Biochemist: The target is a GntR family transcriptional regulator from Actinomycetes: MDPGTRRIGSTSFGRLLGSWRPPDDRGLATALTDRVRLLVLDGRLPIGTRIPAERELAGTLDVSRTTVATAYEALRAD

The starting nanobody is: QVQLQESGGGLVQAGGSLRLSCAASGYTISGYSMGWYRQAPGKEREFVAAISSRGDTAYADSVKGRFTISRDNAKNTVYLQMNSLKPEDTAVYYCAALRGLSPGDLYWGQGTQVTVSS

In silico complex, binder last:
Amino acid sequence: MDPGTRRIGSTSFGRLLGSWRPPDDRGLATALTDRVRLLVLDGRLPIGTRIPAERELAGTLDVSRTTVATAYEALRAD
Amino acid sequence: QVQLQESGGGLVQAGGSLRLSCAASGYTISGYSMGWYRQAPGKEREFVAAISSRGDTAYADSVKGRFTISRDNAKNTVYLQMNSLKPEDTAVYYCAALRGLSPGDLYWGQGTQVTVSS
């Protein structure tokens, strides 16, 4: 990892997210967005950390690319 | 411009309770995650509690079971109910709002003093 830049890999990010899915599997994009924000607020995901590409994370989490894209848009991550 | 205003702090005896409020203006909290932090003299600011837009919560281990974060979107306000207070809880308590993942997406209130006497 470059000095002064933090990145998290897709597998590691998936582990950090933990049990993020709602019990009824509804509103996945909102649930993912909310979980990421909680991780930032509680310090487990340092602010400014580069998160994985949308396609890569969608594969890791077994969700549609649209779900991840919608969450990333809400987070304003690229 | 996002502005956060904390209130409800004060002096309380150990074992007592306080409820902090954080009123937001300049945006609607309904789509945002909110948090409470605290800073004791000579210590770094530490996480206390957070609540997501859907109401999911997270707590620091030191406050679990004693503190409850909640939100009232109609009043654009977040609360921290603090029960079973200890002298170790003495700090300035700050409200925070998080929109995105960049440093500029984290907004802070001015803080409210909580002092717990033995």

Structural biologist: All the structures and effects here come from computation, not from experiment.

Biochemist: Numbering sequentially along each chain, the first nanobody mutant has A to L at position 58, R to D at 99 and S to V at 102. R99 has a backbone hydrogen bond with target R37, while A58 and S102 graze target D42 and I47, respectively. Improvement or regression?

Structural biologist: A large predicted regression, with no reliable binding pose. The charge reversal at 99 could matter, but the three effects can't be separated. The starting design remains our reference.

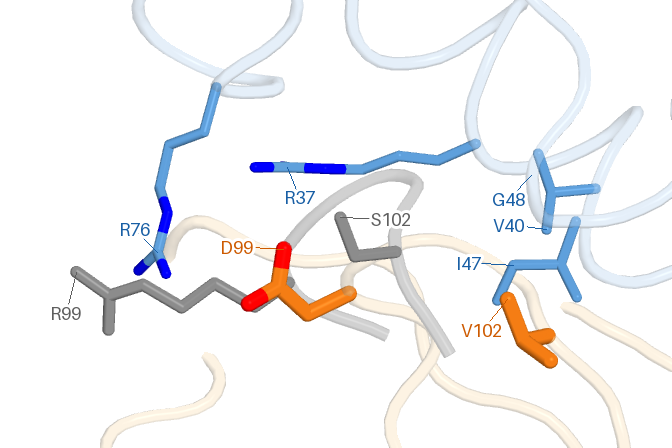
R to D at position 99 and S to V at 102, overlaid on the reference pose near target R37, I47 and R76, with old side chains gray, new ones orange and target residues blue. The close-ups each come from a single predicted structure, whose polar contacts are dashed; a bond that most other predictions lack is treated as absent in the text.

Biochemist: G104, in the binder's CDR3 loop, has no lasting target contact. True or false: G to N at position 104 strengthens binding.

Structural biologist: False; predicted binding weakens, and the pose becomes uncertain. Contacts don't explain it, though the loop may need glycine's backbone freedom.

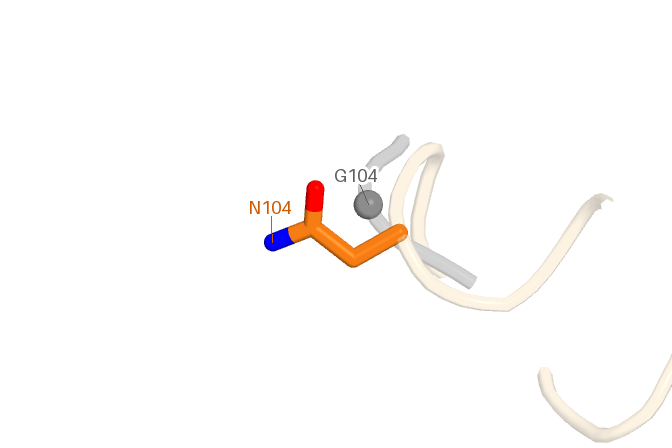
G to N at position 104, with no target residue near enough to draw.

Biochemist: Next come S to K at position 52, R to Y at 99 and G to I at 100. S52 rests against target D34 and L38, R99 bonds with target R37, and G100 brushes target L75. Stronger binder, weaker binder or no change?

Structural biologist: Much weaker in the prediction, with no dependable pose. Enlarging two small interface residues may cause crowding, but no single mutation can be blamed.

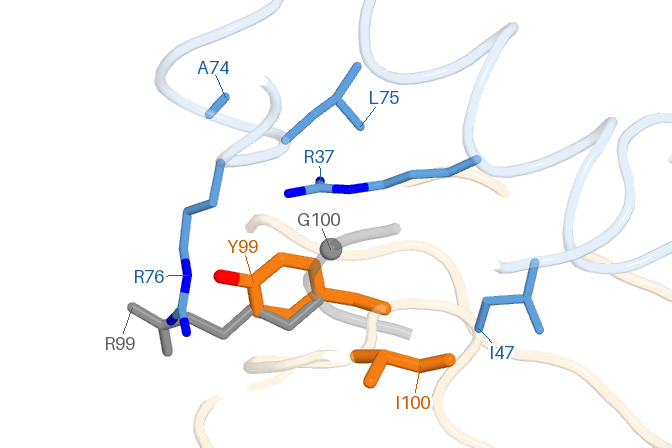
R to Y at position 99 and G to I at 100, overlaid on the reference pose near target R37, L75 and R76.

Biochemist: A50, in CDR2, sits against target L41. Is A to L at position 50 a gain, a loss or a wash?

Structural biologist: A large computed loss, and no convincing complex emerges. Leucine suits a hydrophobic neighbor chemically, but alanine probably already fills the available space.

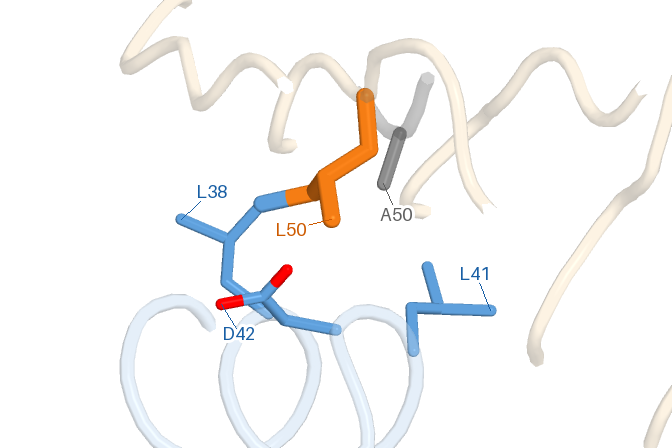
A to L at position 50, beside target L38, L41 and D42.

Biochemist: Take A to V at position 50, with R to Q at 54 and P to A at 103. A50 meets target L41, and P103 grazes target I47. R54 lies along target T30, A31 and D34, with a backbone hydrogen bond to the last. Improvement or regression?

Structural biologist: A predicted regression, without a trustworthy pose. Even valine may crowd target L41, though losing the arginine's contacts or the proline's rigidity could also contribute.

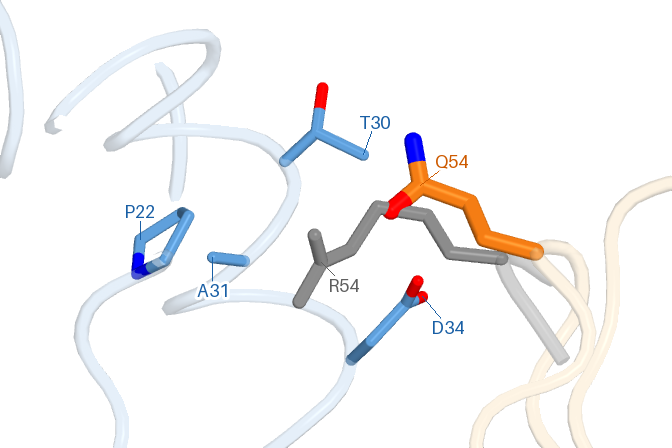
R to Q at position 54, near target T30, A31 and D34.

Biochemist: Now A to S at position 50, S to N at 53 and L to I at 98. A50 touches target L41, S53 hydrogen-bonds to target D34, and L98 nestles against target R37, V40 and L41. True or false: these strengthen binding.

Structural biologist: False; modelled binding gets weaker, and the pose is unresolved. Added polarity and altered branching might both disturb the fit around target L41, but none of the three mutations is isolated.

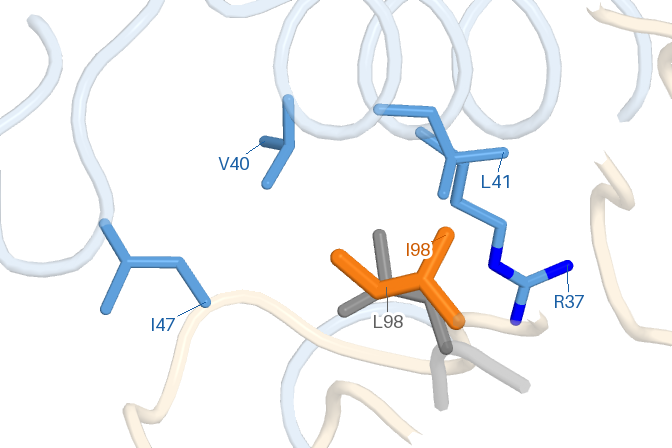
L to I at position 98, near target R37, V40 and L41.

Biochemist: How would you sort L to Y at position 98 alone, changing that CDR3 contact with target R37, V40 and L41: stronger, weaker or unchanged?

Structural biologist: Predicted to be far weaker, with no clear placement on the target. Tyrosine's larger ring and polar tip probably fit this largely hydrophobic patch poorly.

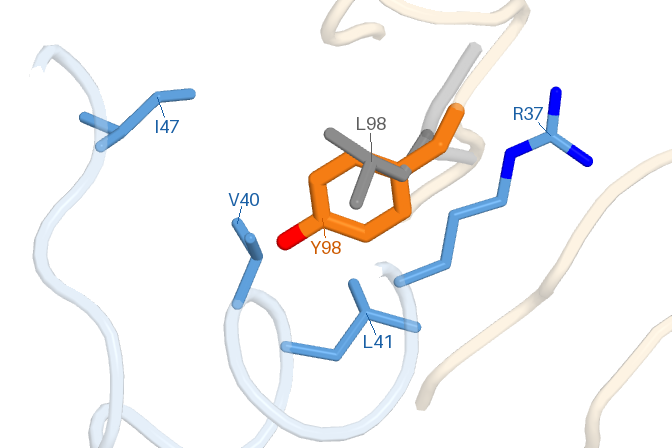
L to Y at position 98, overlaid on the reference pose near target R37, V40 and L41.

Biochemist: G35, in CDR1, just reaches target L41. Quick check on G to S at position 35: gain, loss or wash?

Structural biologist: A large predicted loss, leaving no reliable pose. There may be no room for even a small side chain, or the local fold may depend on glycine.

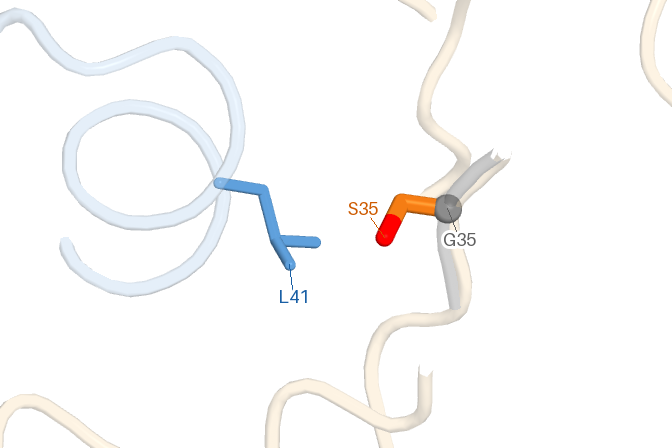
G to S at position 35, beside target L41.

Biochemist: S102, in CDR3, only skims target I47. Is S to R at position 102 an improvement or a regression?

Structural biologist: A predicted improvement, and this mutant becomes the reference. The arginine hydrogen-bonds to the backbone of target R76. A longer side chain seems to reach surface that serine can't.

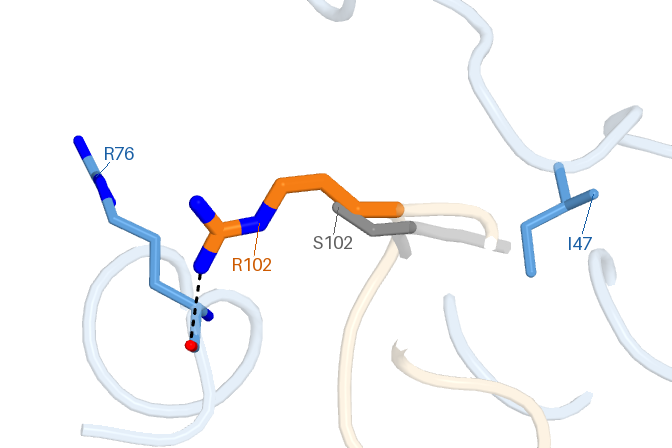
S to R at position 102, near target I47 and R76.

Biochemist: S33, in CDR1, leans on target R37. True or false: S to G at position 33 strengthens binding.

Structural biologist: True, predicted binding improves greatly, so G33 joins R102 in the reference. Glycine only lightly touches target R37 and L41, but removing the side chain may let the surfaces settle together. The gain comes despite binder R99 and R102 now lying near like charges, target R37 and R76 respectively.

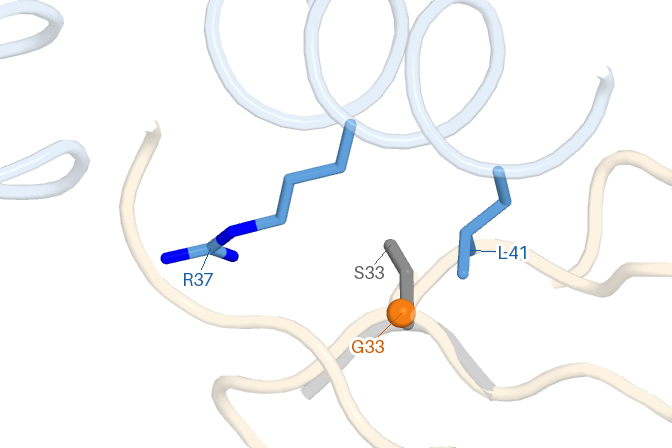
S to G at position 33, near target R37 and L41.

Biochemist: R54, in CDR2, contacts target T30 and A31 and both touches and backbone-bonds with target D34. Sort R to S at position 54: stronger, weaker or no change?

Structural biologist: No real change is predicted, so the reference keeps R54. Serine loses the packing but retains the backbone bond and adds another hydrogen bond to target D34, perhaps an even trade.

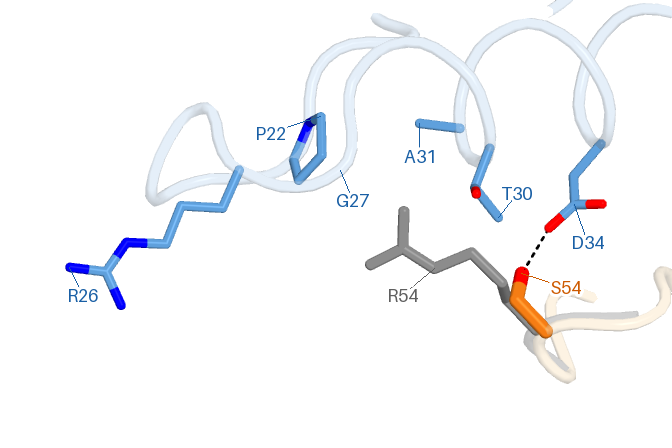
R to S at position 54, near target T30, A31 and D34.

Biochemist: G33 now grazes target R37 and L41. G to Y at position 33: gain, loss or wash?

Structural biologist: A large computed loss, with no credible pose. If even serine is less welcome than glycine, an aromatic ring probably holds the binder off the target helix.

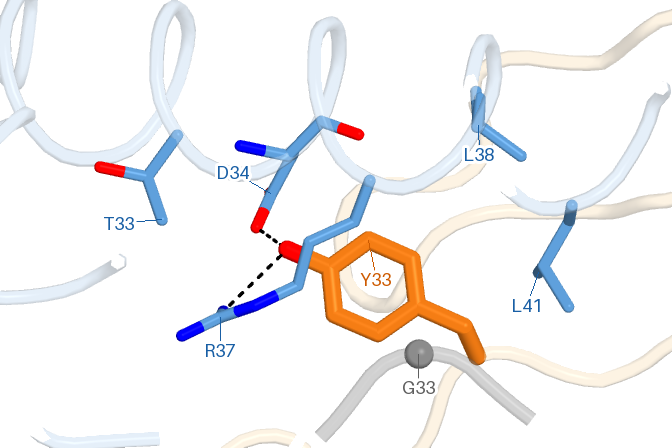
G to Y at position 33, near target D34, R37, L38 and L41.

Biochemist: Binder R102 sits near the positive charge of target R76. Is R to F at position 102 an improvement or a regression?

Structural biologist: Neither; it is predicted to perform on par, and R102 stays. Phenylalanine brushes target I47 and R76. Positive charge therefore looks dispensable here, and side-chain size may matter more.

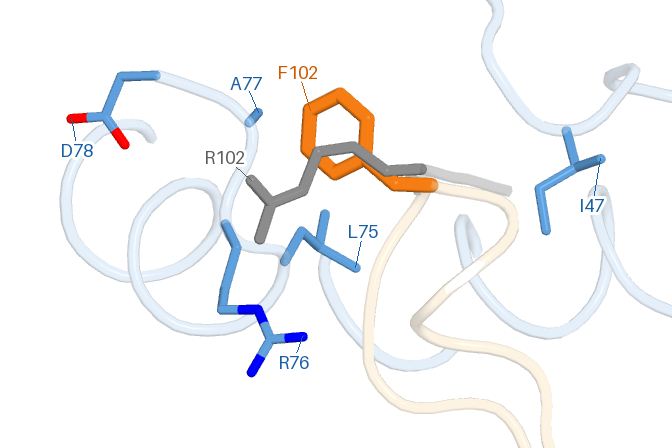
R to F at position 102, near target I47 and R76.

Biochemist: Consider S to I at position 52, G to M at 100 and R to M at 102. S52 rests on target D34, G100 skims target L75, and R102 neighbors target R76. True or false: binding strengthens.

Structural biologist: False; it is expected to get much weaker, and no pose is dependable. Since position 102 tolerates phenylalanine, I suspect the bulk at 52 or 100, though this mutant can't establish that.

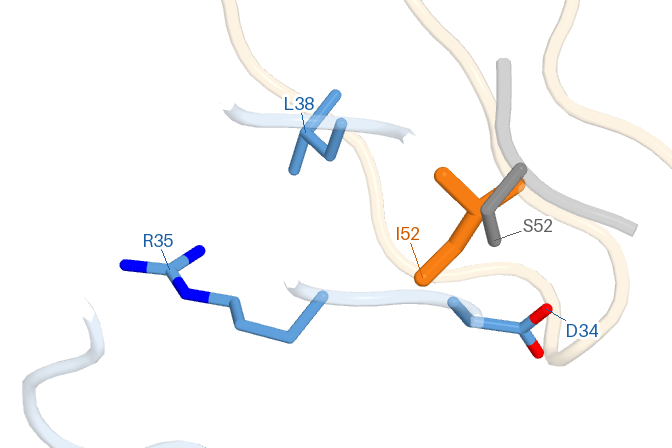
S to I at position 52, near target D34, R35 and L38.

Biochemist: What about S to K at position 52, A to I at 58 and R to Q at 102? S52 contacts target D34, A58 grazes target L38 and D42, and R102 lies by target R76. Stronger, weaker or unchanged?

Structural biologist: Far weaker by prediction, with no settled pose. Lysine could in principle pair with target D34, yet every mutant enlarging S52 fares badly. That suggests limited room, although each carries other mutations too.

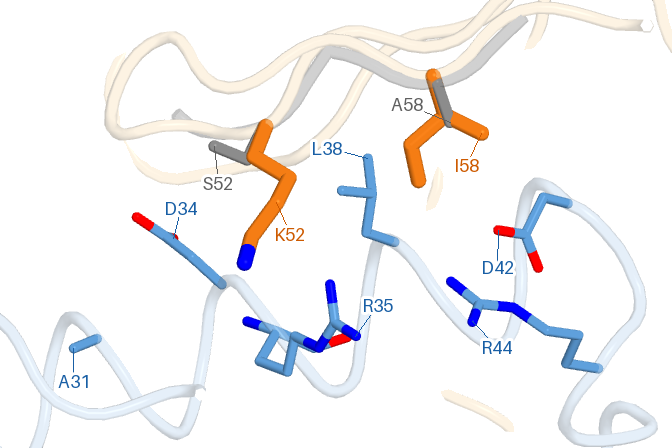
S to K at position 52 and A to I at 58, overlaid on the reference pose near target D34, L38 and D42.

Biochemist: Now Y to F at position 32, R to S at 54 and A to E at 58. Y32 brushes target R37, R54 lies along target T30, A31 and D34, and A58 skims target L38 and D42. Gain, loss or wash?

Structural biologist: A predicted gain, and all three enter the reference. E58 forms salt bridges with target R35 and R44 and rests against target L38, despite the nearby negative charge of target D42. S54 hydrogen-bonds to target D34, F32 still grazes target R37, and binder R99's charge no longer sits close to that arginine. The salt bridges are a plausible explanation, since the mutation at 54 is neutral alone, but the effects at 32 and 58 aren't separated.

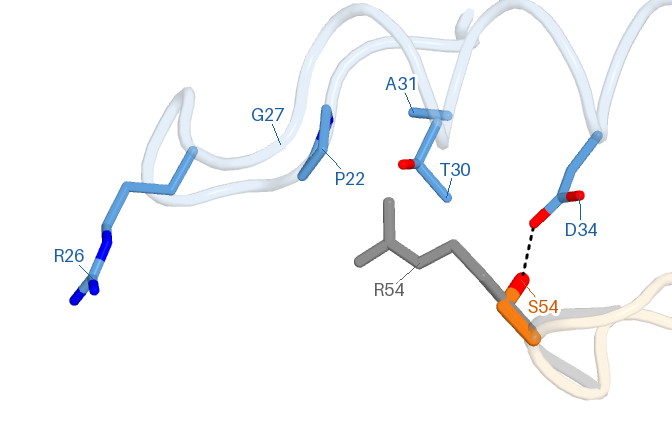
R to S at position 54 within the triple mutant, near target T30, A31 and D34.

Biochemist: G33 makes only glancing contact with target R37 and L41. Is G to L at position 33 an improvement or a regression?

Structural biologist: A large predicted regression, without a reliable pose, so G33 stays. Leucine, tyrosine and serine all trail glycine, which points to a lack of space whatever the chemistry.

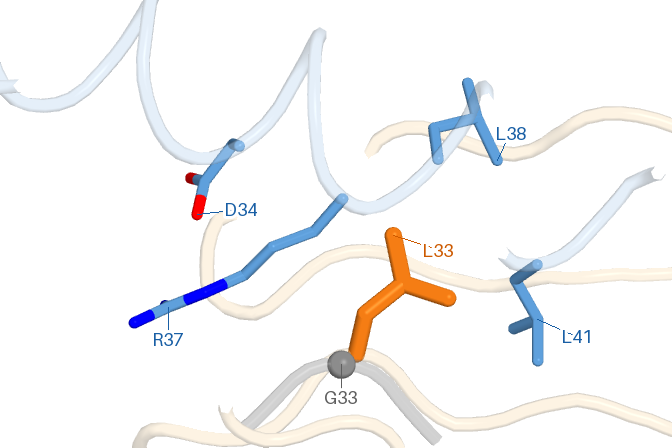
G to L at position 33, near target D34, R37, L38 and L41.

Biochemist: Which design comes out best overall?

Structural biologist: The one carrying F32, G33, S54, E58 and R102, predicted to bind far better than the starting nanobody: QVQLQESGGGLVQAGGSLRLSCAASGYTISGFGMGWYRQAPGKEREFVAAISSSGDTEYADSVKGRFTISRDNAKNTVYLQMNSLKPEDTAVYYCAALRGLRPGDLYWGQGTQVTVSS

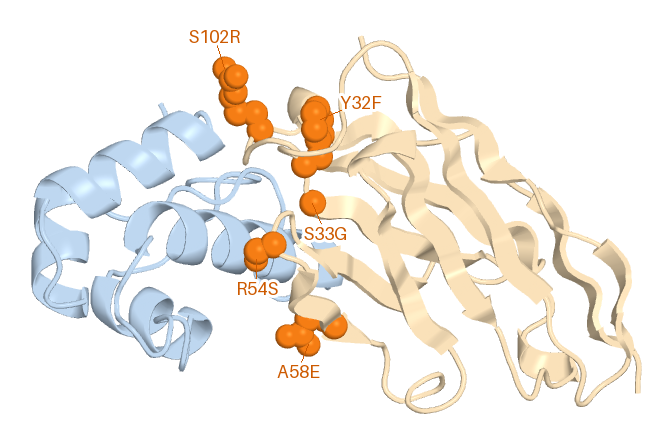
The whole final complex, with the target pale blue, the binder pale orange and side chains that differ from the start as orange spheres.

Biochemist: So what does this target want from a binder?

Structural biologist: The predictions favor a snug hydrophobic fit around L41 on the target helix, supplied by binder A50 and L98 and framework residues Y37 and F47. Binder L101 adds another hydrophobic anchor against target V36, I51 and L75, while binder G31 and R99 make backbone hydrogen bonds with target R37.

Around that core, they favor polar partners: serine or arginine at binder position 54 for target D34 and, apparently, glutamate at 58 for target R35 and R44. Target R76 forms a salt bridge with binder D105 and accepts a large neighbor at binder position 102, either arginine or phenylalanine.

Above all, they favor small binder residues facing the helix: glycine at 33 and 35, alanine at 50 and, less certainly, serine at 52. They argue against adding bulk there, putting tyrosine at 98 or replacing G104 with asparagine. A residue that makes little contact doesn't necessarily have room to grow.